# Editing a nanobody against an acetolactate synthase small subunit

The surface covered by this nanobody (VHH) is a patch of β-strands and an adjoining loop, where leucine and methionine side chains lie among acidic and amide groups. It belongs to the small subunit of acetolactate synthase from Thermoflavimicrobium, and the sequence shown may be a single domain of that protein.

Target sequence: MRHTVELLMKNKTTALSRVLGLYTRRGLEIDQLTFNEMENPELSHMSITMKCDPSVLDQMVKLLDKQIDVLQVQKV

Starting nanobody: EVQLQASGGGFVQPGGSLRLSCAASGATGNILESGWFRQAPGKEREFVSAIFIFFGYLHYYADSVKGRFTISRDNSKNTVYLQMNSLRAEDTATYYCAWTKKPGPGGVKTYWGQGTQVTVSS

Predicted complex (target, then binder):
Amino acid sequence: MRHTVELLMKNKTTALSRVLGLYTRRGLEIDQLTFNEMENPELSHMSITMKCDPSVLDQMVKLLDKQIDVLQVQKV
Amino acid sequence: EVQLQASGGGFVQPGGSLRLSCAASGATGNILESGWFRQAPGKEREFVSAIFIFFGYLHYYADSVKGRFTISRDNSKNTVYLQMNSLRAEDTATYYCAWTKKPGPGGVKTYWGQGTQVTVSS
Repeated sequence: MRHTVELLMKNKTTALSRVLGLYTRRGLEIDQLTFNEMENPELSHMSITMKCDPSVLDQMVKLLDKQIDVLQVQKV
Repeated sequence: EVQLQASGGGFVQPGGSLRLSCAASGATGNILESGWFRQAPGKEREFVSAIFIFFGYLHYYADSVKGRFTISRDNSKNTVYLQMNSLRAEDTATYYCAWTKKPGPGGVKTYWGQGTQVTVSS
């Protein structure tokens, strides 16, 4: 089943790389990804969609929420 | 198809207070944030404060206004407020309210209200 998470985060390439690394290290495949600068250029909106069990989704939300440059995570 | 009406600007002495209002009408779906930007003559528009409605109503402030400005929302009136306290000359600007939808194929879509002037002078 496909699940999407959305992130409000700092607009930094290093932050993007760190977020993607969480997926890479766990062997998780991303089906859809967007990364967009907000009107405040210090911030960006990121959307990540993958096929996974709800338990994997909840684990990833907790990991993402702990990242230093991620301000908020929201399940869709 | 979102229309925004900003009000509450004016002239005030340093140390004074003003309250800005932004009333929204039209389609209210897919909102990421509602908030305020400002632009002084000869400067670029800069972020002031926002409520990130999609992200659990997180209140967010530019460093220059933290502790002095408070953003709030009246859900029943679809209105966002900016309470500005301890105003300084540096806060002088035209203030614009903004409503940002979740990104689509063309990126972030932002609707802007007409500006309201805030002037802080002795």

Residues are numbered sequentially along each chain, not by an antibody scheme. All structures and binding effects here are computed predictions, with no experimental measurement behind them. Each step edits the baseline, the best design so far, and is compared with it.

At the outset, the binder's CDR2 lies on the strands around target Leu8, while CDR3 reaches target Glu6, Asn36 and His45. Framework residues meet the loop at target Glu39 and Asn40.

## 1. Position 100

The first edit, p.Thr100Phe, replaces a CDR3 threonine that only grazes target Met38 and Glu39. The calculation strongly disfavors it. No reliable binding pose emerges, perhaps because a phenyl ring cannot fit so close to the target loop.

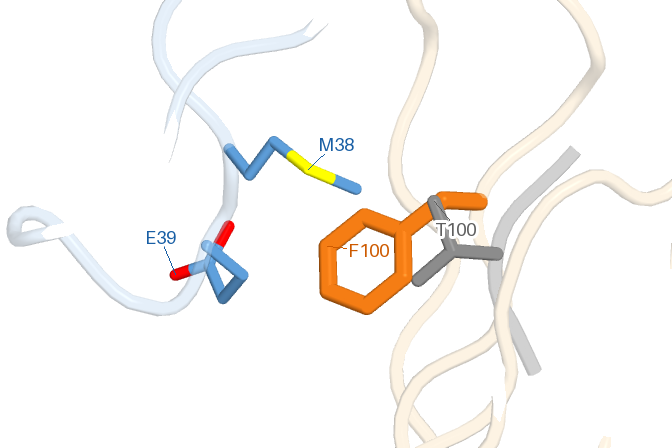
The p.Thr100Phe edit beside target Met38 and Glu39, with the old side chain gray, the new one orange and target residues blue. The close-ups each come from a single predicted structure, whose polar contacts are dashed; the text goes by what most predictions agree on, which may be fewer bonds.

## 2. Positions 54 and 58

In CDR2, p.Phe54Ala + p.Leu58Gln removes a ring resting on target Glu6 and Gln74 and a leucine brushing target Leu8, Leu71 and Gln72. Computed binding goes down sharply, and the pose becomes uncertain. Both edits give up nonpolar surface, a plausible cost that cannot be assigned to either alone.

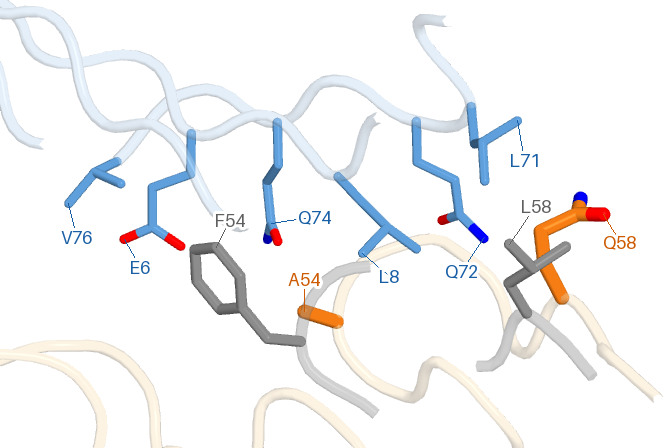
The p.Phe54Ala + p.Leu58Gln edits with target Glu6, Leu8, Leu71, Gln72 and Gln74.

## 3. Positions 55 and 110

With p.Phe55Ser + p.Thr110Ser, two binder side chains shrink. Phe55 spreads across target Glu6, Leu7, Leu8, His45, Gln72 and Gln74, while Thr110 hydrogen-bonds to target Glu39. Computed binding is essentially unchanged, so the baseline stays. Ser110 keeps its bond, and Ser55 makes a backbone hydrogen bond to target Gln74. Binder Phe54 extends onto target Leu7, Gln72 and Val73, apparently covering for the missing ring.

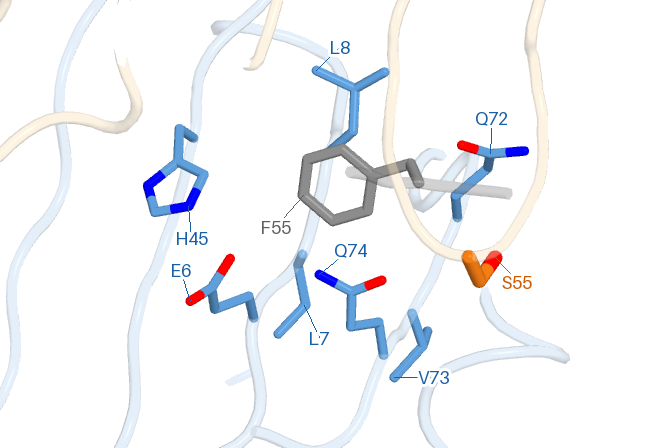
The p.Phe55Ser edit over target Glu6, Leu7, Leu8, His45, Gln72 and Gln74.

## 4. Positions 103 and 110

The pair p.Pro103Asn + p.Thr110Trp alters a CDR3 proline lying against target Asn36 and His45, and the threonine bonded to target Glu39. It is heavily disfavored by the calculation, which finds no dependable pose. Losing proline's rigidity or swapping a small hydroxyl for a bulky indole could each be responsible.

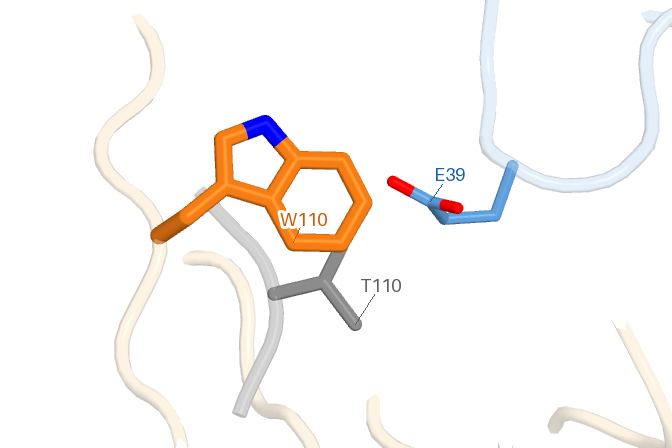
The p.Thr110Trp edit next to target Glu39.

## 5. Positions 32 and 110

CDR1 Leu32 contacts target Met38 and His45, and binder Thr110 still bonds to target Glu39, when p.Leu32Ile + p.Thr110Ile is applied. Computed binding falls steeply, again without a credible pose. Isoleucine at 110 cannot hydrogen-bond to the carboxylate, which makes it the likelier cause.

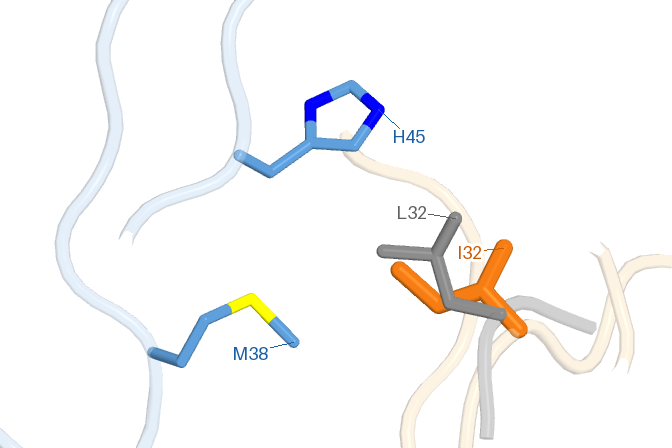
The p.Leu32Ile edit near target Met38 and His45.

## 6. Position 52

A single edit, p.Phe52Tyr, adds a hydroxyl to the CDR2 ring seated on target Leu8 and Leu43. The calculation favors it, and it enters the baseline. Tyr52 preserves the packing and hydrogen-bonds to target Asn40, while binder Glu33 gains bonds to the backbone of target Glu39 and Asn40. Tyrosine seems suited to this spot, where a nonpolar patch borders a polar loop.

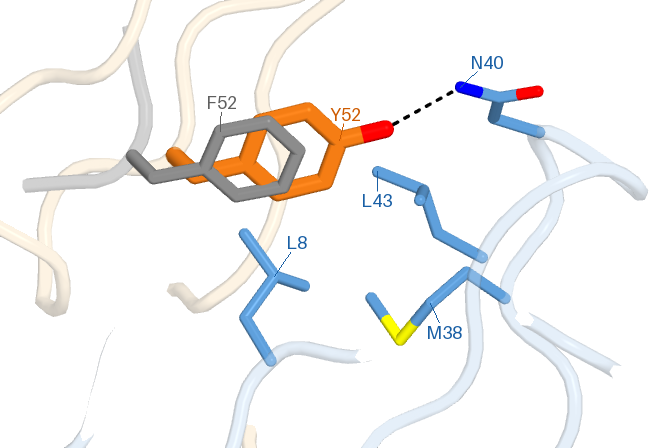
The p.Phe52Tyr edit among target Leu8, Met38, Asn40 and Leu43.

## 7. Positions 54 and 110

Next, p.Phe54Asp + p.Thr110Ser changes the ring that touches target Glu6 and Gln74, with a backbone bond to the latter, and the threonine at target Glu39. Computed binding goes up, and both edits are kept. Asp54 makes little contact, and Ser110 retains the hydrogen bond. New packing appears between binder Tyr60, Thr100 and Lys102 and target Glu42, Met38 and Glu6, respectively. The edited residues' own contacts do not explain the gain.

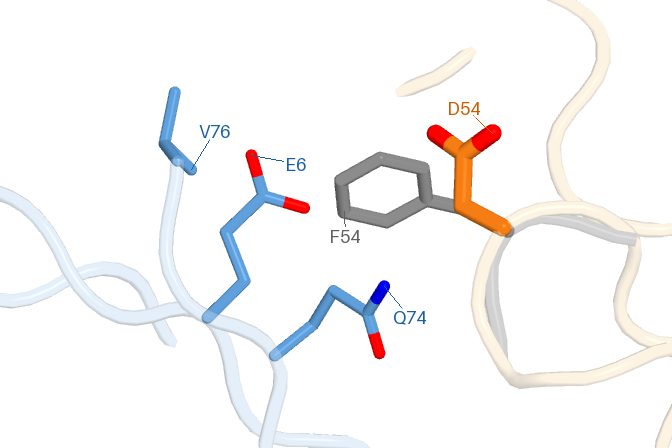
The p.Phe54Asp edit with target Glu6, Gln74 and Val76.

## 8. Positions 102 and 105

Within CDR3, p.Lys102Thr + p.Pro105Ser replaces a lysine salt-bridged to target Glu6 and a proline with no lasting target contact. This combination is disfavored by the calculation. Thr102 scarcely reaches target Glu6, Ser105 stays clear of the target, and binder Pro103 leaves target Asn36. The lost charge pair is the probable cost, although a looser loop may contribute.

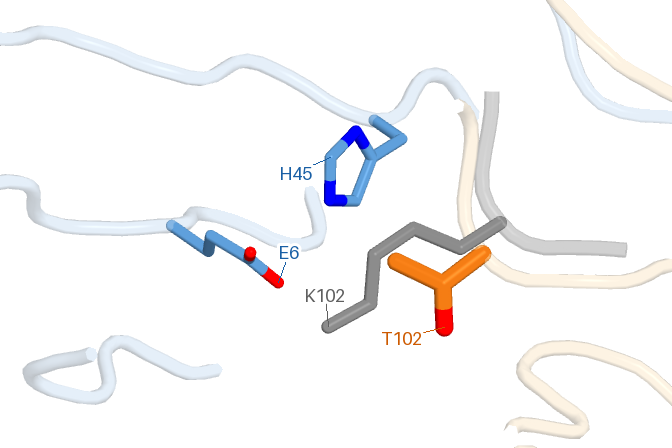
The p.Lys102Thr edit beside target Glu6 and His45.

## 9. Positions 55 and 108

The edits p.Phe55Ser + p.Val108Leu remove the broad ring contact around target Leu8 and lengthen a CDR3 valine touching target Asn36. Computed binding goes down. Ser55 forms a backbone bond to target Gln72 and Leu108 adds target Met38, but binder Tyr60, Thr100 and Pro103 each lose a contact. Unlike in step 3, binder position 54 holds aspartate, which presumably cannot take over the nonpolar packing.

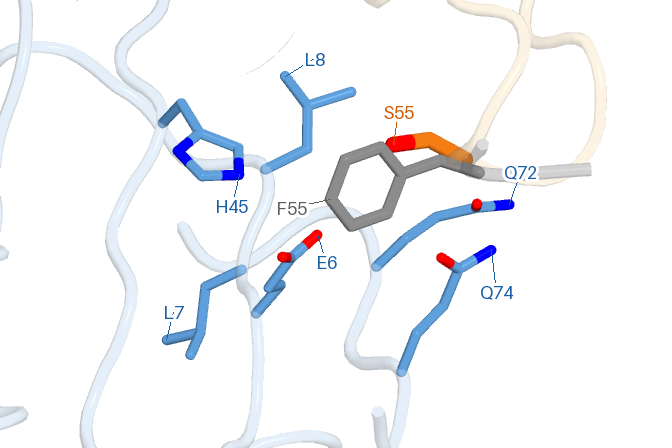
The p.Phe55Ser edit against target Glu6, Leu7, Leu8, His45, Gln72 and Gln74.

## 10. Positions 107 and 110

Here p.Gly107Met + p.Ser110Thr gives a side chain to a CDR3 glycine skimming target Asn36 and restores threonine opposite target Glu39. The drop in computed binding is large. Thr110 keeps the hydrogen bond, but Met107 finds no stable partner, and binder Thr100 and Pro103 lose their packing. Since earlier baselines accommodate Thr110, a loop distorted by the loss of glycine is the likelier explanation.

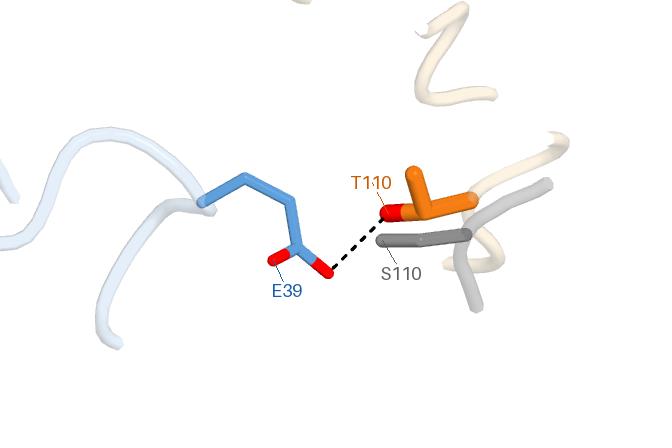
The p.Ser110Thr edit facing target Glu39.

## 11. Positions 58 and 103

Binder Leu58 rests on target Leu71, and binder Pro103 on target Asn36 and His45, before p.Leu58Gln + p.Pro103Leu. The calculation disfavors the pair by a wide margin. Gln58 hydrogen-bonds to target Gln72, but Leu103 has no persistent contact, and binder Leu32 and Thr100 come off target Met38. New hydrogen bonds, including one from binder Gly106 to target Asn36, apparently cannot repay the lost packing.

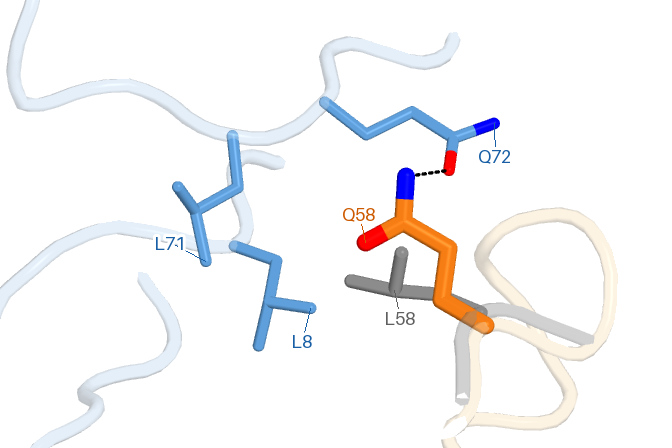
The p.Leu58Gln edit near target Leu8, Leu71 and Gln72.

## 12. Positions 54 and 55

In p.Asp54Ile + p.Phe55Ser, an aspartate just touching target Gln74 changes together with the ring spanning the target strands. The pair is favored by the calculation and becomes the baseline. Ile54 packs against target Glu6, Gln72, Val73 and Gln74 and makes backbone bonds to both glutamines. Ser55 touches only lightly, while binder Gly56 adds a backbone bond to target Gln72. With steps 3 and 9, this suggests that serine works at 55 when 54 supplies the nonpolar bulk.

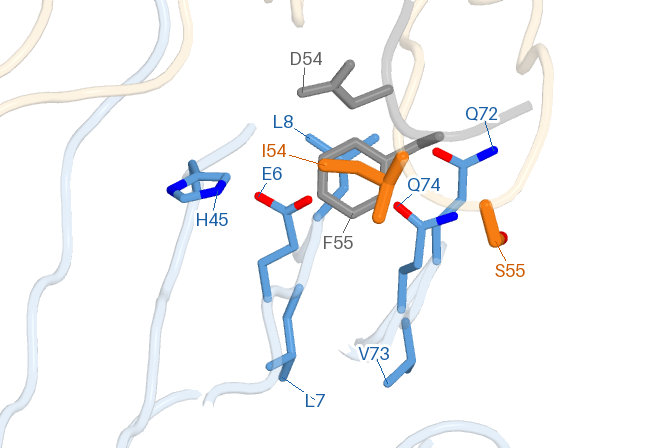
The p.Asp54Ile + p.Phe55Ser edits with target Glu6, Leu8, His45, Gln72, Val73 and Gln74.

## 13. Position 110

The edit p.Ser110Arg puts a positive charge in place of the hydroxyl bonded to target Glu39. Computed binding declines. Arg110 does form a salt bridge with target Glu39 and a bond to the backbone of target Glu37, but binder Ile54 and Pro103 lose packing on target Gln74 and Asn36. Accommodating the long side chain may shift the rest of the interface.

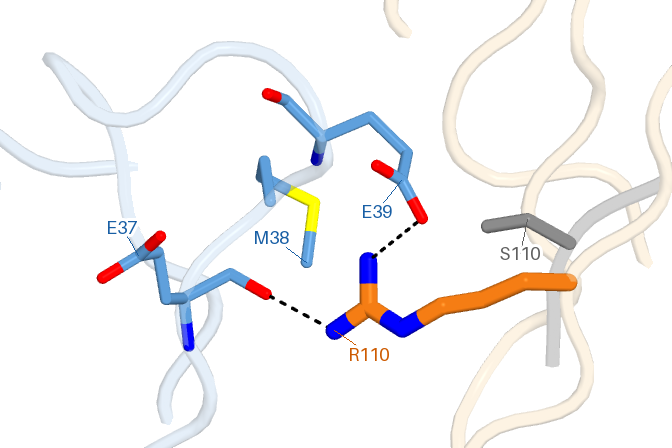
The p.Ser110Arg edit alongside target Glu37, Met38 and Glu39.

## 14. Positions 53 and 54

Two binder isoleucines change in p.Ile53Tyr + p.Ile54Arg: the first hardly meets target Gln72, and the second packs and bonds along target Gln72 to Gln74. The calculation strongly disfavors the result. Tyr53 makes no steady contact. Arg54 pairs with target Glu6 and hydrogen-bonds to target His45, but gives up the backbone bonds and most of the packing, probably a poor exchange.

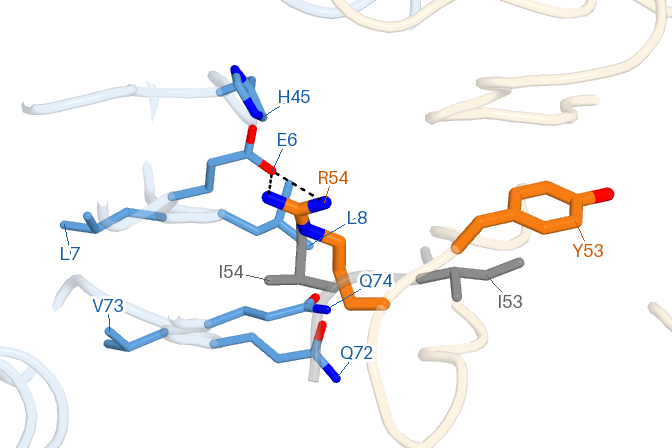
The p.Ile53Tyr + p.Ile54Arg edits with target Glu6, His45, Gln72, Val73 and Gln74.

## 15. Positions 32 and 108

The conservative pair p.Leu32Ile + p.Val108Leu alters binder residues touching target His45 and Asn36, respectively. Computed binding holds level, and neither edit is retained. Both new side chains also reach target Met38, while binder Ile54 loses packing on target Gln74 and binder Pro103 on target Asn36. Gains and losses seem to cancel.

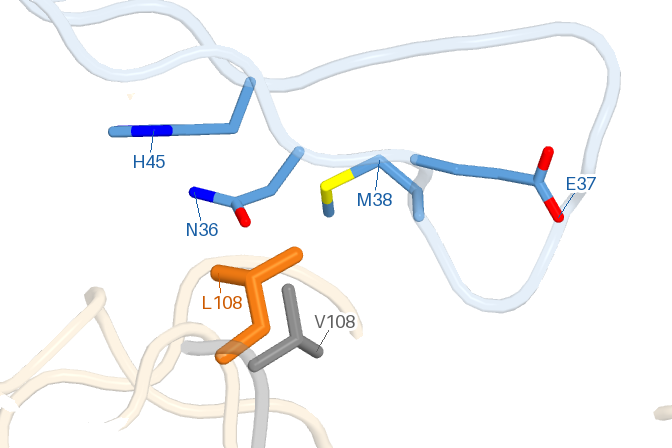
The p.Val108Leu edit near target Asn36, Glu37, Met38 and His45.

## 16. Positions 55 and 103

With p.Ser55Gly + p.Pro103Ile, the binder loses a serine grazing target Gln72 to Gln74 and the proline against target Asn36 and His45. The calculation is indifferent, and the baseline stands. Gly55 contributes little and Ile103 has no steady contact, but binder Ile54 reaches target His45 and binder Gly106 bonds to target Asn36. These substitute contacts may make the proline dispensable here.

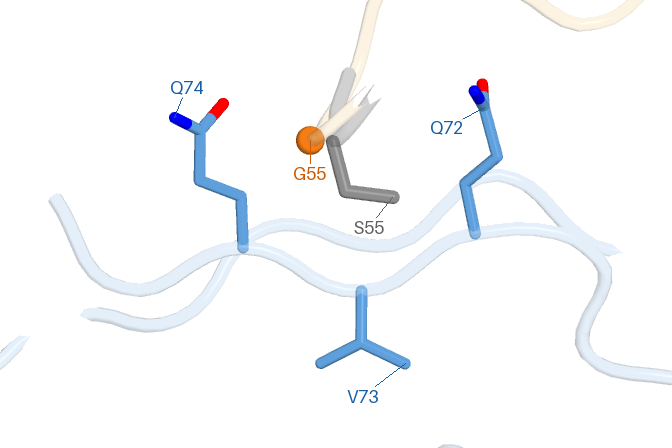
The p.Ser55Gly edit beside target Gln72, Val73 and Gln74.

## 17. Positions 32 and 53

The edits p.Leu32Val + p.Ile53Thr trim a binder leucine resting on target His45 and an isoleucine in faint contact with target Gln72. Computed binding rises, and both are carried forward. Neither new side chain touches much. Instead, binder Tyr52 and Ser55 gain backbone bonds to target Gln72, and Ser55 bonds to the backbone of target Val73, while binder Ile54 leaves target Gln74 and binder Gly56 loses its bond. The smaller residues may let CDR2 settle better against the strand.

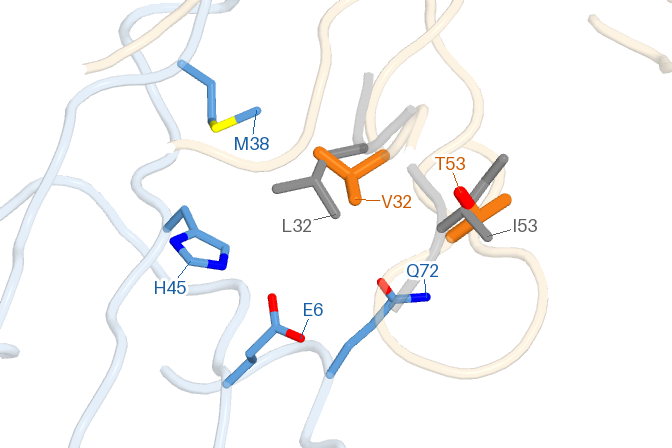
The p.Leu32Val + p.Ile53Thr edits with target Glu6, Met38, His45 and Gln72.

## 18. Positions 32 and 58

The pair p.Val32Ile + p.Leu58Tyr enlarges a binder valine just short of packing on target Met38 and the leucine on target Leu71. It is disfavored by the calculation. Ile32 packs on target Met38 and His45, and Tyr58 on target Leu71 and Gln72, yet binder Ser55 loses its bond to target Val73. The added bulk may nudge CDR2 off the strand.

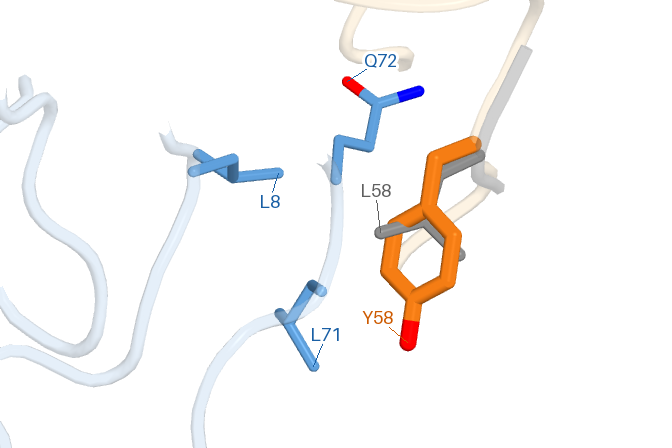
The p.Leu58Tyr edit near target Leu8, Leu71 and Gln72.

## What the target wants from a binder

The best design is that of step 17, carrying p.Leu32Val + p.Phe52Tyr + p.Ile53Thr + p.Phe54Ile + p.Phe55Ser + p.Thr110Ser. Its computed binding is far above that of the starting nanobody, and its interface is predicted with confidence.

Final nanobody: EVQLQASGGGFVQPGGSLRLSCAASGATGNIVESGWFRQAPGKEREFVSAIYTISGYLHYYADSVKGRFTISRDNSKNTVYLQMNSLRAEDTATYYCAWTKKPGPGGVKSYWGQGTQVTVSS

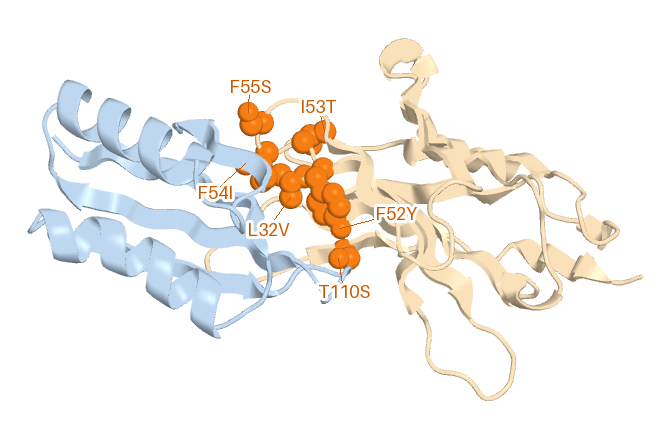
The final complex, with the target pale blue, the binder pale orange and side chains that differ from the start as orange spheres.

On the strands, the predictions favor binder Tyr52, which covers target Leu8 and Leu43 and bonds to target Asn40; this is the only gain traced to a single edit. They favor nonpolar bulk at binder position 54 or 55, best as Ile54 beside a small Ser55, with backbone bonds to target Gln72. Small residues at 32 and 53, tested together, complement this arrangement. Binder Leu58 and Tyr60 cover target Leu71, and Lys102 supplies the charge opposite target Glu6.

At the loop, the predictions favor a small hydroxyl side chain at binder position 110 for target Glu39. Binder Glu33, Phe37, Arg45, Phe47 and Trp112 surround target Glu39 and Asn40, though none was varied.

The calculations argue against phenylalanine at binder position 100 and arginine at 110. On the evidence of paired edits, they also discourage tryptophan or isoleucine at 110, glutamine or tyrosine at 58, and loss of Lys102 or Gly107; replacing Pro103 never brings a predicted gain. Above all, they suggest avoiding a new salt bridge or extra bulk that costs existing packing and hydrogen bonds.